Mutations in a minibinder against an Anaerococcus phosphotransferase IIB subunit

The site on this target, the lactose/cellobiose-specific IIB subunit of an Anaerococcus phosphotransferase system, posed a problem of mixed chemistry. Methionine, proline and aromatic side chains lay among hydroxyl groups and charges of both signs, so a binder had to cover nonpolar surface without leaving polar groups stranded.

The target sequence was: MKKVMLLCNAGMSSSMMAKKASEYLEKNGYDIHVDSTTTADAEDVFANPEYDMILVSPQVRMFFNEYSQKAAQKGKEIAQVGFDAYSPTSTGVSKMAKLITDKLA

The 70-residue starting minibinder was: MLRAVRRWARIAKKDPRLEDYYMFLMDFIDELEYYERTGNADPRVLRQAFRGFMDIVKDMREFARKVAAS

All structures and binding changes described here were computed rather than measured. Each mutant was made from, and compared with, the best design up to that point, called the parent sequence.

The Asp20Glu and Phe24Leu double mutant showed poorer predicted binding. In the binder's second helix, Asp20 had rested against target Met16, while Phe24 had spanned target Ser13, Met16, Met17, Tyr86, Ser87 and Pro88. The mutant could not be placed reliably on the target, so its contacts were unknown and neither mutation could be singled out. The parent sequence stood.

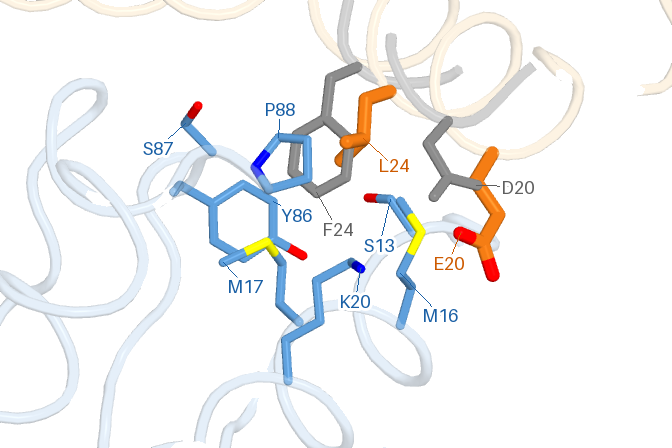
Phe24Leu and Asp20Glu are shown with old side chains in gray, new ones in orange and target residues, including Met16, Lys20 and Tyr86, in blue. The close-ups each come from a single predicted structure, whose polar contacts are dashed; only those that persist from model to model count as bonds in the text.

Owing to Phe28Val, the modelled complex strengthened greatly. Both side chains lay against target Phe83, but the surrounding contacts shifted. Binder Phe24 left target Ser13, Met16 and Met17 and reached Phe83, binder Asp27 gained a hydrogen bond to target Gln59, and binder Val45 met target Arg61. The smaller residue probably relieved crowding and let its neighbors settle. This mutant became the parent sequence.

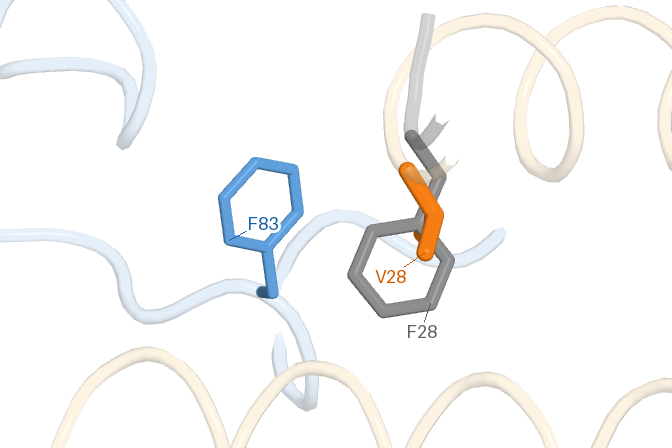
Phe28Val is shown beside target Phe83.

With Asp59Glu in place, predicted binding rose. This residue in the binder's third helix kept its contact with target Thr89 and added hydrogen bonds to the backbone and side chain of target Ser90. The charge was the same, so the likely benefit was the reach of an extra methylene group. The mutation was carried forward.

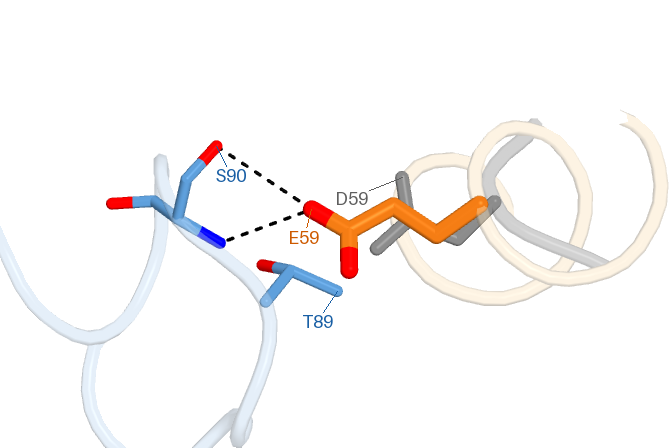
Asp59Glu is shown with target Thr89 and Ser90.

The Arg51Glu mutant showed better predicted binding. Arginine, also in the third helix, had only grazed target Asp84. Glutamate formed a salt bridge with target Lys95, and the backbone of binder Gln48 gained a hydrogen bond to that of Asp84. These gains apparently outweighed the cost of putting a negative charge near Asp84, and Glu51 was kept.

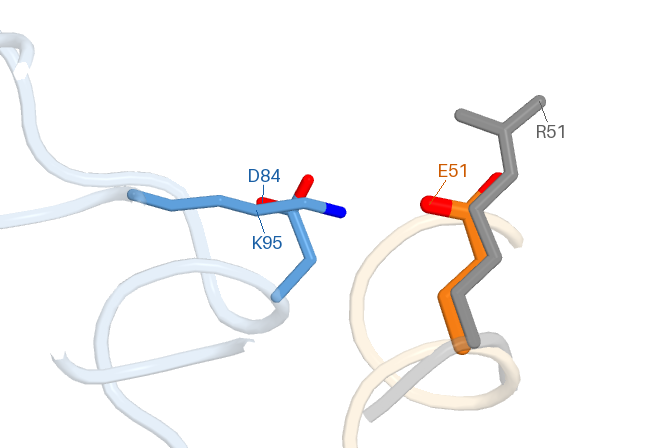
Arg51Glu is shown with target Asp84 and Lys95.

Owing to Ile29Leu, the complex was predicted to weaken. Neither side chain at this second-helix position made a lasting contact with the target, so the interface did not explain the loss. A change in the binder's own packing was one possibility. Ile29 stayed.

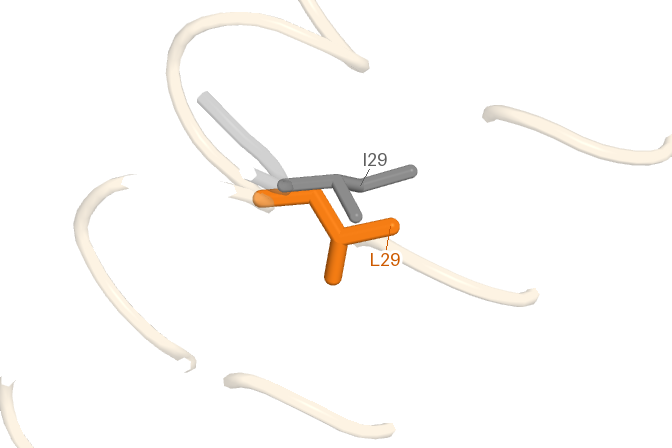
Ile29Leu is shown with no target residue near enough to draw.

With Tyr35Phe and Ala49Ile in place, computed binding rose. Removing the hydroxyl at binder position 35 cost a hydrogen bond to target Arg61, which the ring now only brushed. On the third helix, Ile49 touched target Phe83 as alanine had, while binder Phe24 lost its contact there. Isoleucine may have covered that aromatic ring more fully, but neither mutation was tested alone. Both entered the parent sequence.

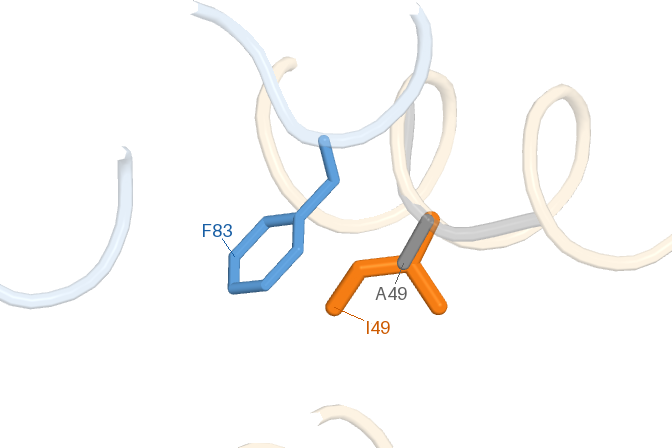
Ala49Ile is shown beside target Phe83.

The Asp20Ile and Phe35Trp mutant showed far poorer predicted binding. In the parent sequence, binder Asp20 lay against target Met16, Lys20 and Pro88 and formed a salt bridge with the lysine. Isoleucine preserved the packing but could not pair with the charge, and Trp35 still hardly reached target Arg61. Despite some new contacts elsewhere, hydrogen bonds from binder Asp27 to target Gln59 and from the binder's Gly52 backbone to target Ser87 disappeared. The lost salt bridge was a plausible cause, though tryptophan's bulk could have contributed. Neither mutation was kept.

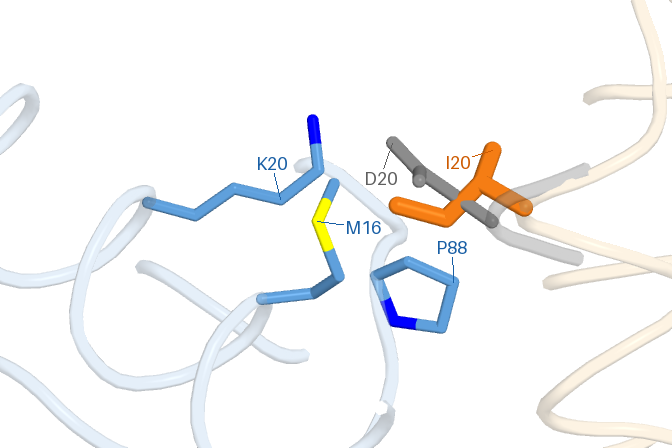
Asp20Ile is shown with target Met16, Lys20 and Pro88.

Owing to Glu31Lys and Val45Tyr, the modelled complex weakened sharply. Binder Lys31 still touched target Phe83, but the salt bridge that glutamate had made with target Arg61 was gone. Binder Tyr45 met Arg61 and Phe83 as valine had, while the backbone hydrogen bonds of binder Gln48 and Gly52 were lost. Either charge reversal near the arginine or crowding by tyrosine could have been responsible, and the pair was dropped.

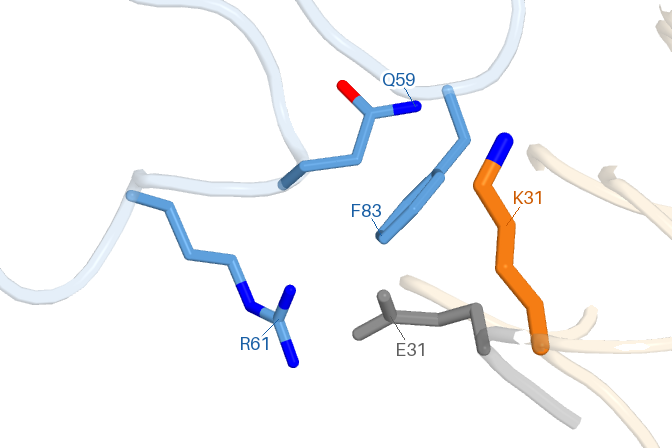
Glu31Lys is shown with target Gln59, Arg61 and Phe83.

With Phe24Gln and Val28Leu in place, predicted binding fell. The binder's Phe24 ring had lain along target Tyr86, Ser87 and Pro88. Glutamine kept the latter contacts, Ser87 and Pro88, and hydrogen-bonded to target Ser13 and the Tyr86 backbone. Leu28 pressed on target Phe83, which valine by then only skimmed. The backbone bonds of binder Gln48 and Gly52 were lost, as was the contact of binder Ile56 with target Pro88. The new polar contacts seemingly could not offset the missing ring, the added bulk at position 28, or both. The parent sequence was retained.

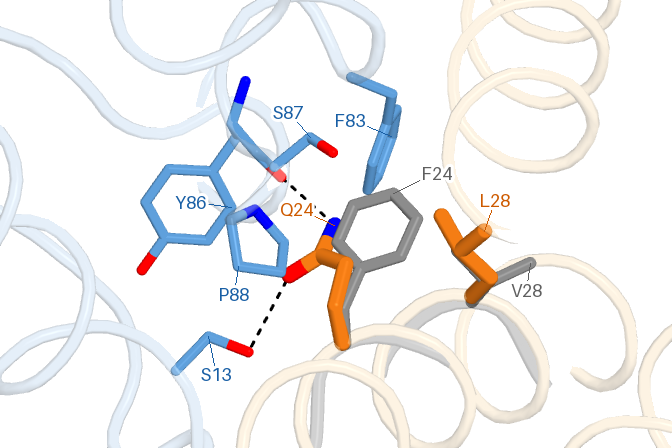
Phe24Gln and Val28Leu are shown with target Ser13, Phe83, Tyr86, Ser87 and Pro88.

The Asp27Tyr mutant showed poorer computed binding. Aspartate, in the second helix, had hydrogen-bonded to target Ser13 and Gln59. Tyrosine bonded to the Gln59 backbone instead and leaned on target Gln59, Phe83 and Tyr86. The extra packing appeared to be a poor trade for a carboxylate suited to hydroxyl and amide partners, and Asp27 stayed.

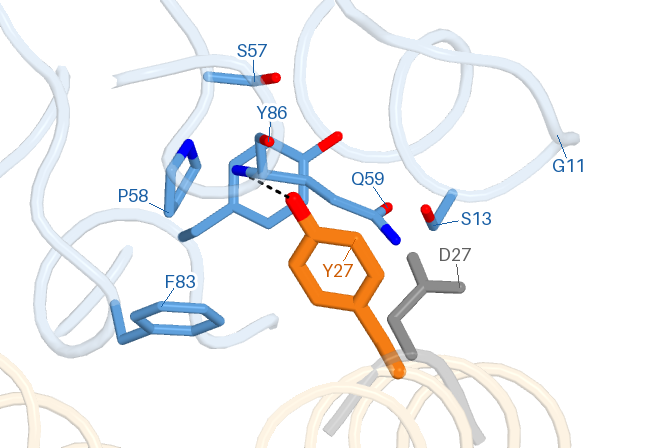
Asp27Tyr is shown with target residues including Ser13, Gln59, Phe83 and Tyr86.

After Asp27Glu, the modelled complex held about as well as before. Glutamate kept the hydrogen bonds to target Ser13 and Gln59, suggesting that the carboxylate mattered more here than the length of the chain carrying it. The parent sequence did not change.

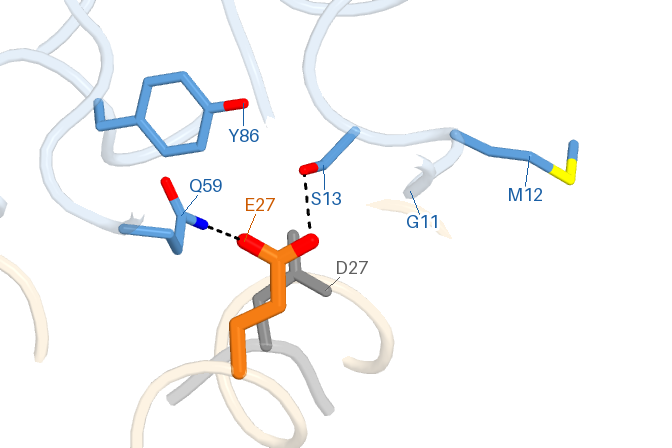
Asp27Glu is shown with target residues including Ser13 and Gln59.

With Met23Phe in place, predicted binding stayed about level. The binder's methionine had touched target Met12 and Met16, whereas phenylalanine touched only Met12. This nonpolar patch seemed tolerant of a different hydrophobic shape, but with no advantage the mutation was left out.

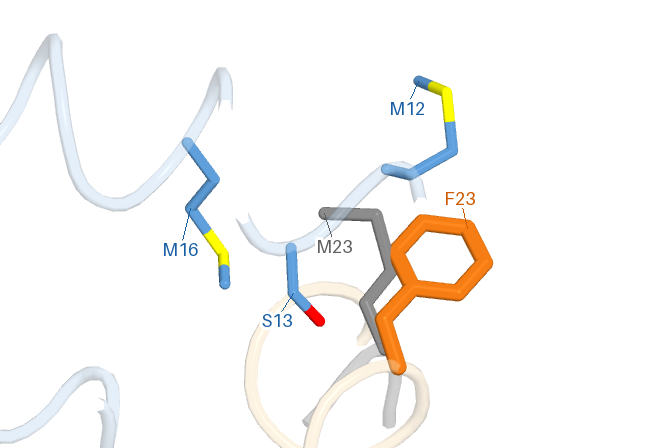
Met23Phe is shown with target Met12, Ser13 and Met16.

The Gln48Glu mutant showed essentially unchanged predicted binding. Glutamate preserved the packing against target Phe83 and Asp84 and the backbone bond to Asp84, adding contact with target Gly82 and a hydrogen bond to the Phe83 backbone. It also brought a negative charge close to Asp84, which may have cancelled those gains. Gln48 was retained.

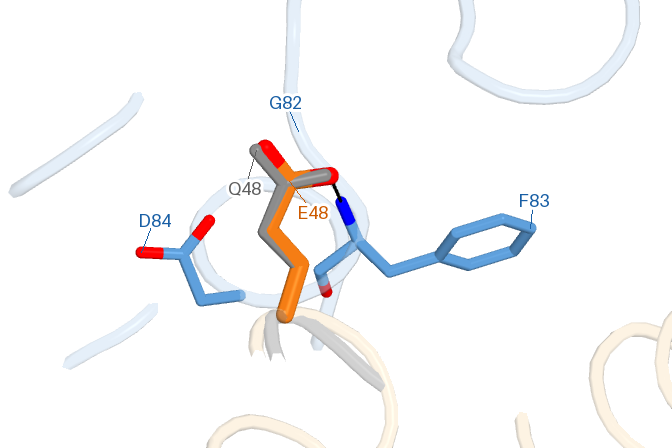
Gln48Glu is shown with target Gly82, Phe83 and Asp84.

After Met23Tyr and Ile56Val, the computed strength of the complex remained much the same. Tyrosine covered target Met12 and Met16 as methionine had. The shorter Val56 kept target Thr89 but no longer reached Pro88, and binder Gly52 lost its bond to target Ser87. The effects could have been small or offsetting, and neither mutation was adopted.

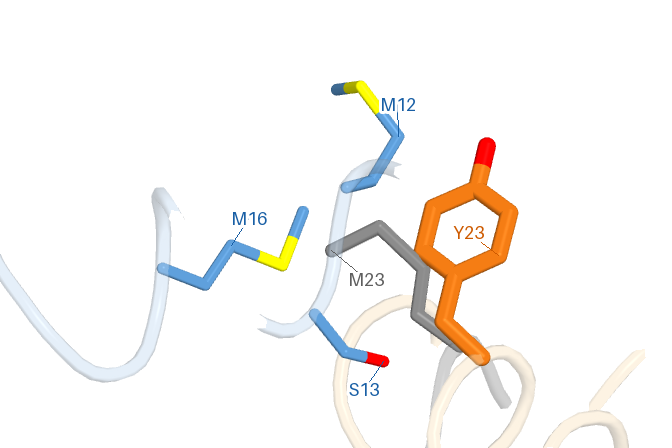
Met23Tyr is shown with target Met12, Ser13 and Met16.

With Met26Phe in place, predicted binding held roughly steady. Binder Met26 had made no consistent target contact, while phenylalanine reached target Met12. The binder's Met23 backbone also bonded to target Ser13 and its Val28 settled against target Phe83, but its Asp27 lost the hydrogen bond to target Gln59. The exchange appeared to be even, and Met26 stayed.

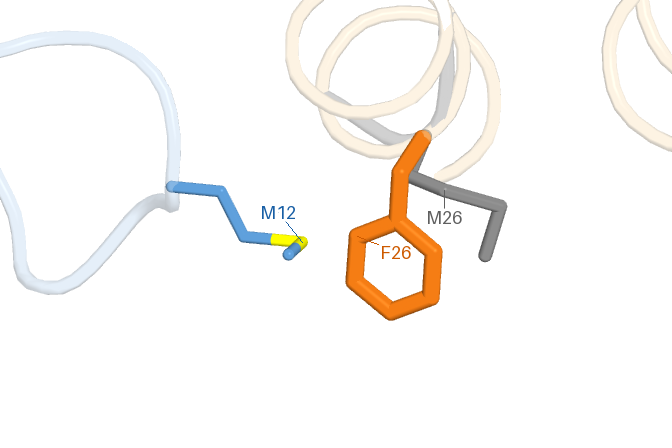
Met26Phe is shown beside target Met12.

The Phe24Gln and Glu51Asp mutant showed far poorer predicted binding. Gln24 again hydrogen-bonded to target Ser13 and the Tyr86 backbone, and again the binder lost its Gln48 and Gly52 backbone bonds and its Ile56 contact with target Pro88. Asp51 made no salt bridge with target Lys95 and only grazed target Asp84. The drop exceeded that of the earlier Gln24 mutant, which suggested that aspartate was too short, although the comparison did not isolate it. Both mutations were discarded.

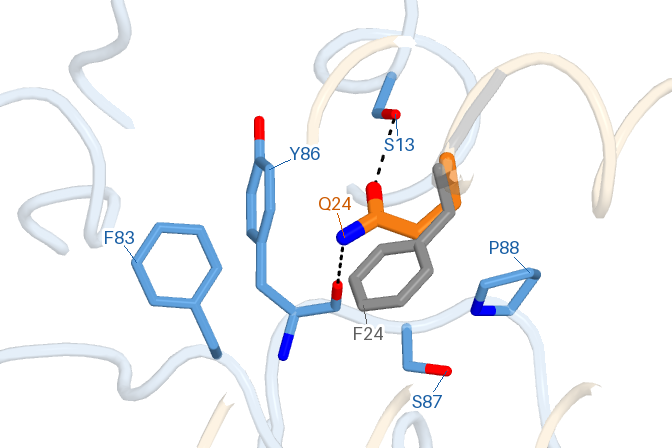
Phe24Gln is shown with target Ser13, Phe83, Tyr86, Ser87 and Pro88.

Owing to Glu59Tyr, the modelled complex weakened. Tyrosine still lay against target Thr89 and hydrogen-bonded to target Ser90 and Thr91, but glutamate's bond to the Ser90 backbone was lost, along with that from binder Gly52 to target Ser87. Aspartate had also lacked the Ser90 backbone bond, so it may have been what set glutamate apart. Glu59 was kept.

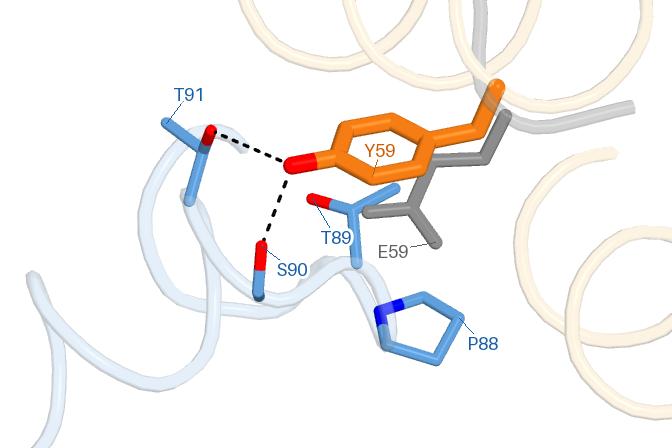
Glu59Tyr is shown with target Pro88, Thr89, Ser90 and Thr91.

The best design carried Phe28Val, Tyr35Phe, Ala49Ile, Arg51Glu and Asp59Glu. It was predicted to bind far better than the start, through a confidently modelled interface.

Its sequence was: MLRAVRRWARIAKKDPRLEDYYMFLMDVIDELEYFERTGNADPRVLRQIFEGFMDIVKEMREFARKVAAS

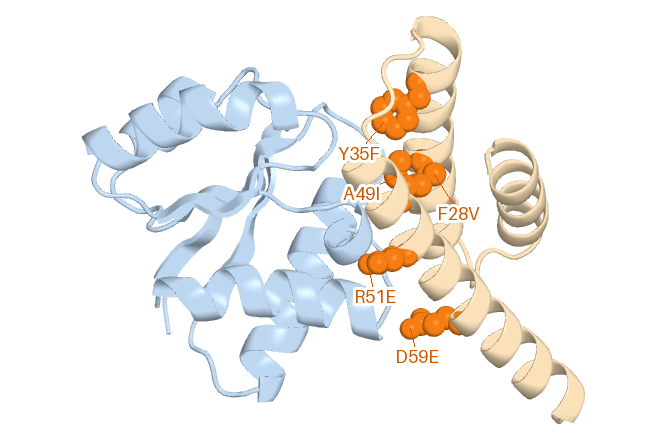
The final complex is shown with the target in pale blue, the binder in pale orange and side chains that differ from the start as orange spheres.

Overall, the predictions favored closely fitted nonpolar packing bordered by acidic side chains. Around target Phe83, they favored a small residue at binder position 28, alongside the aliphatic Val45 and Ile49, the latter supported only together with Phe35. Binder Phe24 and Ile56 covered the target stretch from Tyr86 to Thr89, and the backbones of binder Gln48 and Gly52 bonded to target Asp84 and Ser87. Binder position 23 accepted methionine or an aromatic ring against the target's methionine patch.

Among the binder's acids, Asp20, Glu31 and Glu51 paired with target Lys20, Arg61 and Lys95, respectively. Either acid served at position 27, facing target Ser13 and Gln59, whereas glutamate's reach was favored at 59 and probably at 51. The predictions argued against phenylalanine at 28, leucine at 29 and tyrosine at 27 or 59. On the evidence of double mutants alone, they also argued against giving up the ring at 24 or breaking any of the salt bridges.